# Nanobody mutations against a YbaB/EbfC family protein

Target, a Rhodococcus YbaB/EbfC DNA-binding family protein: MDTAETTITTATARNRSGTVSVRTTEQGLPVDLHIDQSELRYGAAQLAEQIVSLCRRATLEAAALHREELAGRGMPEGLLNRLGLPTHDDVQRARRDDARTAGSPSATGW

Starting nanobody (both chains numbered sequentially): QVQLQESGGGLVQAGGSLRLSCAASGSISSSDYMGWYRQAPGKQREFVAISNSDYIEYAGSVKGRFTISRDNAKNTVYLQMNSLEPEDTAVYYCNVLRGLPLYWGQGTQVTVSA

Co-folded model of the target and the binder:
Amino acid sequence: MDTAETTITTATARNRSGTVSVRTTEQGLPVDLHIDQSELRYGAAQLAEQIVSLCRRATLEAAALHREELAGRGMPEGLLNRLGLPTHDDVQRARRDDARTAGSPSATGW
Amino acid sequence: QVQLQESGGGLVQAGGSLRLSCAASGSISSSDYMGWYRQAPGKQREFVAISNSDYIEYAGSVKGRFTISRDNAKNTVYLQMNSLEPEDTAVYYCNVLRGLPLYWGQGTQVTVSA
Repeated sequence: MDTAETTITTATARNRSGTVSVRTTEQGLPVDLHIDQSELRYGAAQLAEQIVSLCRRATLEAAALHREELAGRGMPEGLLNRLGLPTHDDVQRARRDDARTAGSPSATGW
Repeated sequence: QVQLQESGGGLVQAGGSLRLSCAASGSISSSDYMGWYRQAPGKQREFVAISNSDYIEYAGSVKGRFTISRDNAKNTVYLQMNSLEPEDTAVYYCNVLRGLPLYWGQGTQVTVSA
């Protein structure tokens, strides 16, 4: 019997309109991407910046969920901190920072 | 990809000792974590011990009785279990934390009789 069980966590982030979404693992590996046809009219550079931003957000959320999974199985807090796994507060802080910059398209480097 | 094979489980009387071994296939560095979890019947899989080159931690219920050790040249982690009690009865799973994914072995049964 050589099948090994692996605990991997994913999360999805999407833009405000829901027209672009990305799912990543806790390590930041993209495993799913959706782009609505309407996004294609805004140019490749803007779409690329959205995808990169969504990957960062999905990774942070996946990592926080991964922290919760490991903690629920008794992994000590000291190890979770050494691994650099974000807390729920870290995710909420990142959401606030994204909301402050999302109101200005020029802040994304157009 | 990491594959894990545990060995050393068995039946032992209370107060006895066992030594578990777990060999990993694949590239494992000394900074990666190797450890042990256990699952008693009807319970959730719970943490026992983990280590890497500069970190060791034990669950409170086994501290002082269990010792984790490692042979990095063989990619093998050991769990020396002394002063075993019937409540230590469980399937013991080796794990590796390489990066953030947690890789699990197939488990080895440890049974401690009164």

All structures and binding outcomes here are computer predictions, not measurements.

## CDR2 and CDR3 contacts

Problem: Nanobody Asn52 grazes target Arg82, while Leu100 nestles against target Glu26, Gln27, Leu83 and Leu85. What follows from p.Asn52Thr with p.Leu100Glu?

Solution: The predicted effect is strongly negative, with no reliable binding pose. Glutamate probably suits neither the target's leucines nor its acidic Glu26.

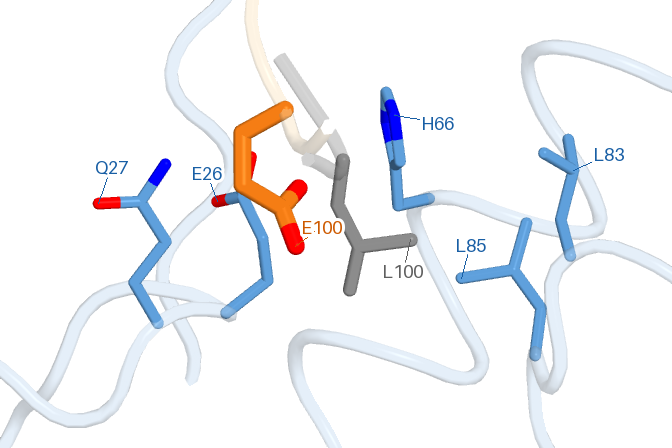
p.Leu100Glu near target Glu26, Leu83 and Leu85, with the old side chain gray, the new orange and target residues blue. These views use one predicted model apiece and draw its polar contacts as dashes; the text counts only contacts that most of the models share.

Problem: Ile50 and Tyr55 both touch target Leu79; Tyr55 also hydrogen-bonds to its backbone and touches target Arg82. How do p.Ile50Val and p.Tyr55Phe fare?

Solution: A weaker binder is expected. Val50 still reaches target Leu79, but Phe55 keeps only target Arg82, and nanobody Leu102 and Trp104 lose their hydrogen bonds. The missing hydroxyl may contribute.

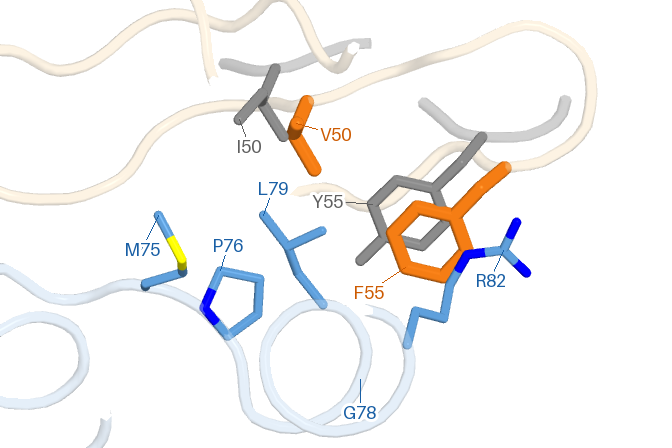
p.Ile50Val and p.Tyr55Phe near target Leu79 and Arg82.

Problem: Leu100 lies against the target's leucines, and Tyr103 against target Thr6. What about p.Leu100His with p.Tyr103Leu?

Solution: The pair is predicted to be damaging, and its placement is uncertain. Polar histidine may replace leucine's greasy contact poorly.

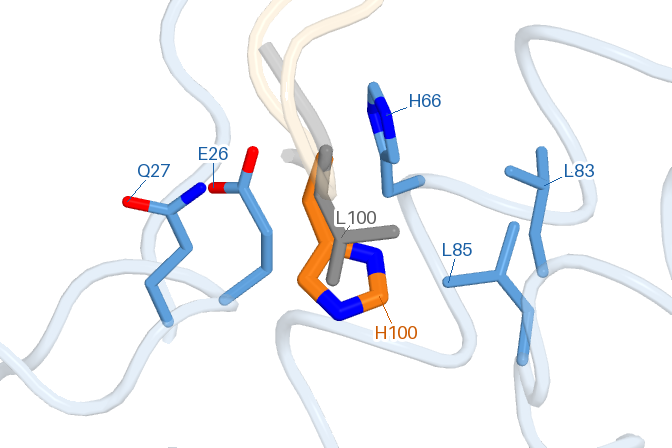
p.Leu100His near target Gln27, Leu83 and Leu85.

Problem: Gly99 brushes target Gln27 and Leu83. What if p.Gly99Ser accompanies p.Tyr103Leu, which alters the contact with target Thr6?

Solution: A much weaker binder is expected, without a dependable pose. Both mutants carrying Leu103 suffer, but neither isolates it.

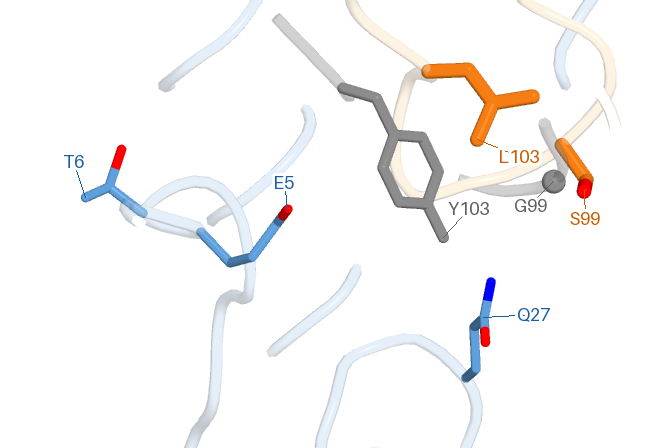
p.Gly99Ser and p.Tyr103Leu near target Glu5, Thr6 and Gln27.

## Around target Leu79, Arg82 and Leu83

Problem: Tyr33 rests on target Leu79 and Leu83 and hydrogen-bonds to target Arg82, which Asn52 skims. What do p.Tyr33Phe and p.Asn52Asp do?

Solution: They are predicted to be severely damaging, and no clear pose emerges. Phenylalanine lacks the hydrogen-bonding hydroxyl, a possible cost that the added negative charge does not appear to offset.

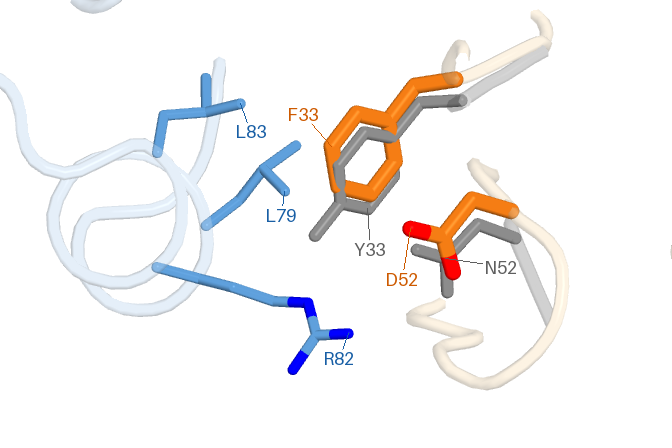
p.Tyr33Phe and p.Asn52Asp near target Leu79, Arg82 and Leu83.

Problem: Tyr55 covers target Leu79 and Arg82, and Leu100 meets target Leu83 and Leu85. What is the effect of p.Tyr55Glu with p.Leu100Lys?

Solution: The prediction is sharply negative, with no convincing complex. Charges could pair with target Arg82 and Glu26, but the hydrophobic packing probably matters more.

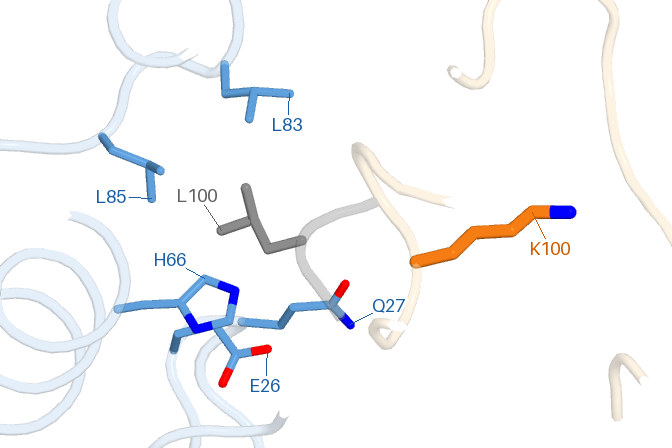
p.Leu100Lys, overlaid on the working design's pose, near target Glu26, Leu83 and Leu85.

Problem: Tyr33 spans target Leu79, Arg82 and Leu83, whereas Gly99 hardly meets the target. How does p.Tyr33Ser with p.Gly99Tyr compare?

Solution: This mutant is expected to bind far more weakly and cannot be placed reliably. Serine keeps a hydroxyl but probably lacks tyrosine's reach and packing surface.

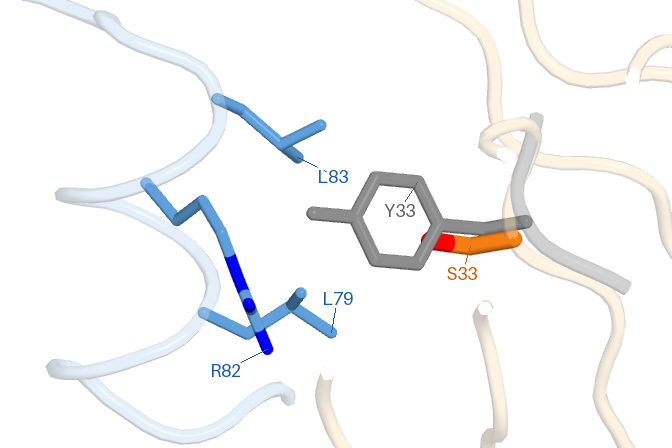
p.Tyr33Ser near target Leu79, Arg82 and Leu83.

Problem: Asp54 forms a salt bridge with target Arg82, and Gly99 sits by target Gln27. What comes of p.Asp54Leu with p.Gly99Tyr?

Solution: The predicted damage is large, leaving the pose unresolved. Leucine cannot make the salt bridge, and a ring at 99 may crowd the loop.

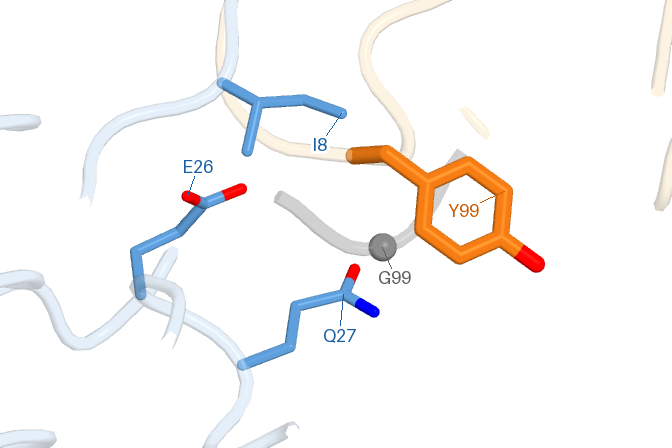
p.Gly99Tyr, overlaid on the working design's pose, near target Ile8, Glu26 and Gln27.

Problem: Tyr33 bonds to target Arg82, and Tyr103 leans on target Thr6. What happens with p.Tyr33Val and p.Tyr103Phe?

Solution: Again a much weaker binder is expected, with no trustworthy pose. Every replacement of Tyr33 fares badly, suggesting that both ring and hydroxyl count, although each comes with another mutation.

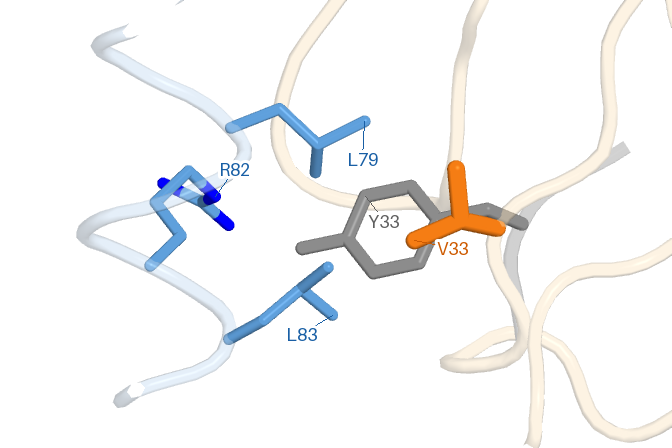
p.Tyr33Val, overlaid on the working design's pose, near target Leu79, Arg82 and Leu83.

Problem: Glu57 touches target Pro76, and Leu97 touches target Leu83. What do p.Glu57Asp and p.Leu97Lys bring?

Solution: Their predicted effect is heavily negative, and the pose is uncertain. Shorter aspartate may miss the proline, while lysine brings charge to a hydrophobic patch. The starting nanobody remains the working design.

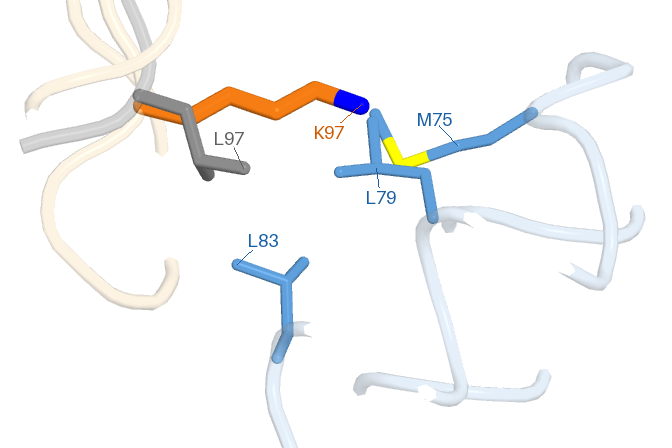
p.Leu97Lys, overlaid on the working design's pose, near target Met75, Leu79 and Leu83.

## CDR3 and position 50

Problem: Pro101 contacts target Ile8 and Gln27; Leu102 touches target Leu70 and pairs backbones with target Thr7. How do p.Pro101Arg and p.Leu102Tyr fare?

Solution: They are predicted to be tolerated, with little net change, and are not kept. Arg101 retains target Ile8, and Tyr102 hydrogen-bonds to target Thr7, Glu69 and Arg73. Losses elsewhere, including nanobody Arg45's salt bridge to target Glu5, may cancel these gains.

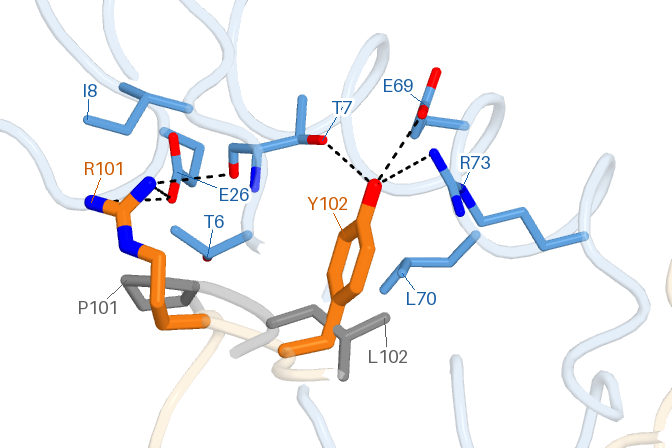
p.Pro101Arg and p.Leu102Tyr near target Thr7, Ile8, Glu69 and Arg73.

Problem: Ile50 meets target Leu79, and Pro101 meets target Ile8 and Gln27. What about p.Ile50Glu with p.Pro101Gln?

Solution: The predicted effect is positive, and this becomes the working design. Glu50 still touches target Leu79, while Gln101 hydrogen-bonds to target Thr6, which proline's side chain cannot do. Nanobody Arg45 loses its salt bridge but also its unfavorable closeness to target Arg73. Either mutation could be responsible.

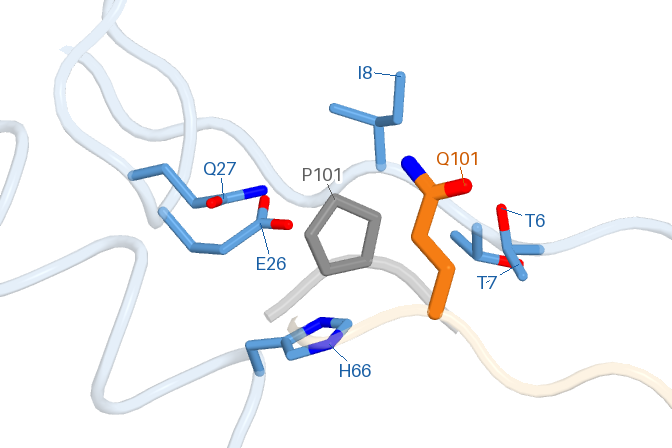
p.Pro101Gln near target Thr6, Ile8 and Gln27.

Problem: Gly99 now skims target Leu83, and Leu102 lies on target Leu70 and Met75. What follows from p.Gly99Asn with p.Leu102Met?

Solution: A stronger binder is expected, so both join the working design. Asn99 makes a backbone-mediated hydrogen bond with target Gln27, and Met102 adds target Arg73 to its contacts. Flexible methionine may fit this helix face well, though the credit cannot be divided.

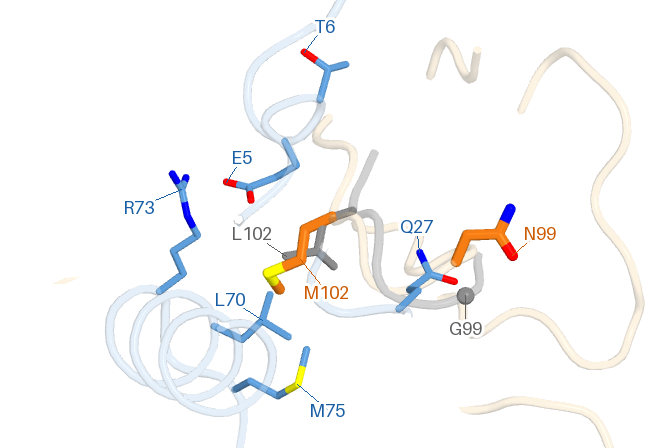
p.Gly99Asn and p.Leu102Met near target Gln27, Leu70, Arg73 and Met75.

Problem: Glu50 touches target Leu79, and Met102 touches target Leu70, Arg73 and Met75. What do the reversion p.Glu50Ile and p.Met102Phe do?

Solution: They are predicted to be very damaging. Both positions keep their partners, but nanobody Leu97 loses target Leu83 and Leu100 loses target Gln27. The loop may shift, but ring size alone is a doubtful explanation, since Tyr102 is tolerated in an earlier mutant.

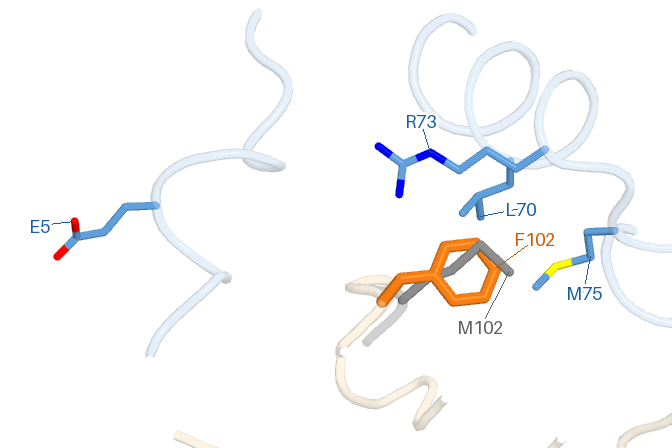
p.Met102Phe near target Leu70, Arg73 and Met75.

## Rim and center of the interface

Problem: Neither Ile28 nor Tyr103 holds a steady target contact in the working design. What is the effect of p.Ile28Val with p.Tyr103Ser?

Solution: The prediction is essentially neutral, and neither is kept. Val28 makes no lasting contact and Ser103 only grazes target Glu5, so little seems at stake here.

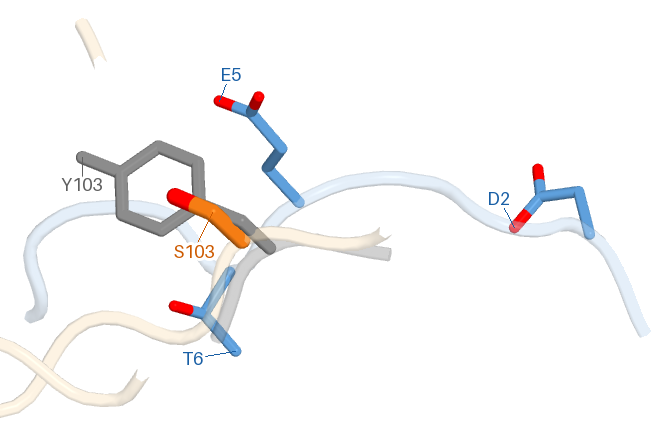
p.Tyr103Ser near target Asp2, Glu5 and Thr6.

Problem: Ser53 and Arg98 have no consistent target partner. How do p.Ser53Asp and p.Arg98Lys compare?

Solution: Predicted binding is about unchanged, and the working design stands. Neither new residue engages the target, which likely explains the indifference.

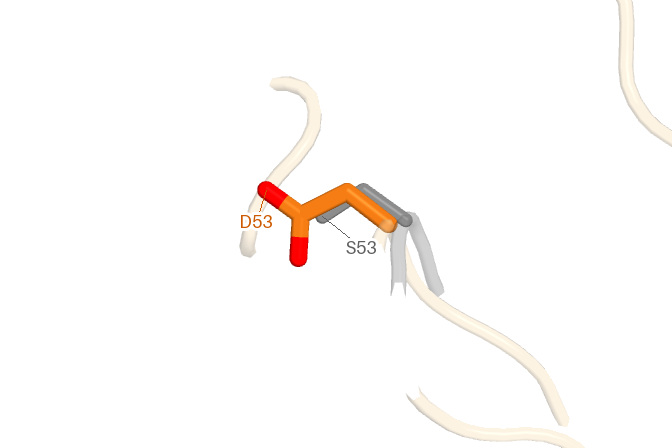
p.Ser53Asp, with no target residue near enough to draw.

Problem: Tyr55 lies against target Leu79 and Arg82, and Leu100 against target Gln27, Leu83 and Leu85. What comes of p.Tyr55Trp with p.Leu100Gly?

Solution: A far weaker binder is expected, with no credible pose. Glycine removes leucine's packing surface, and tryptophan may be too bulky.

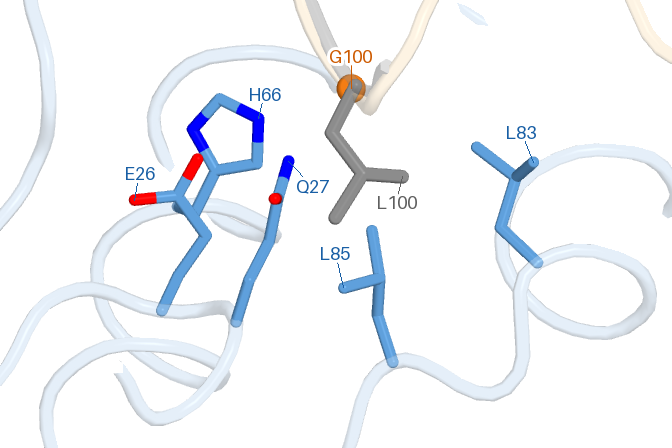
p.Leu100Gly near target Gln27, Leu83 and Leu85.

## What the target favors

The best design carries p.Ile50Glu, p.Gly99Asn, p.Pro101Gln and p.Leu102Met. It is expected to be a much stronger binder than the start, with moderate confidence in its modelled interface.

Final nanobody: QVQLQESGGGLVQAGGSLRLSCAASGSISSSDYMGWYRQAPGKQREFVAESNSDYIEYAGSVKGRFTISRDNAKNTVYLQMNSLEPEDTAVYYCNVLRNLQMYWGQGTQVTVSA

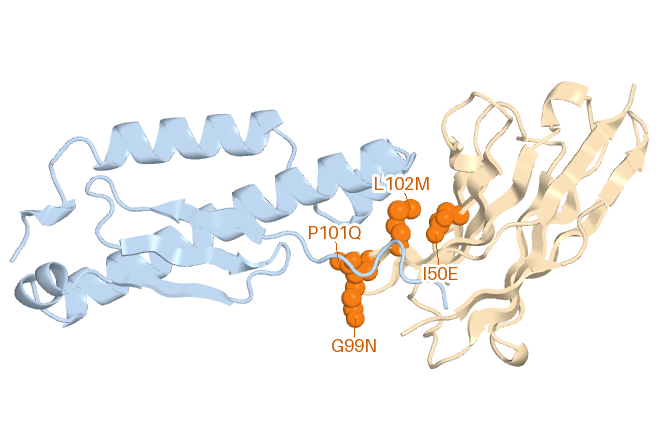
The final complex, with the target pale blue, the nanobody pale orange and mutated side chains as orange spheres.

The predictions favor hydrophobic cover for target Met75, Leu79, Leu83 and Leu85, supplied by nanobody Leu97, Leu100 and flexible Met102. Around target Arg82, they favor Tyr33's ring and hydroxyl, Tyr55's packing and Asp54's negative charge. Glu50 and Glu57 stay beside target Leu79 and Pro76, respectively.

Polar amides appear to suit nanobody positions 99 and 101: in the final model, Asn99 bonds with target Gln27, and Gln101 now with target Glu26. Positions 28, 53, 98 and 103 tolerate the substitutions tried late in the series.

The predictions argue against charge at 97, charged, polar or tiny residues at 100, tyrosine at 99, and replacing Tyr33, Asp54 or Tyr55. Because every mutant carries paired mutations, these single-position preferences remain inferences.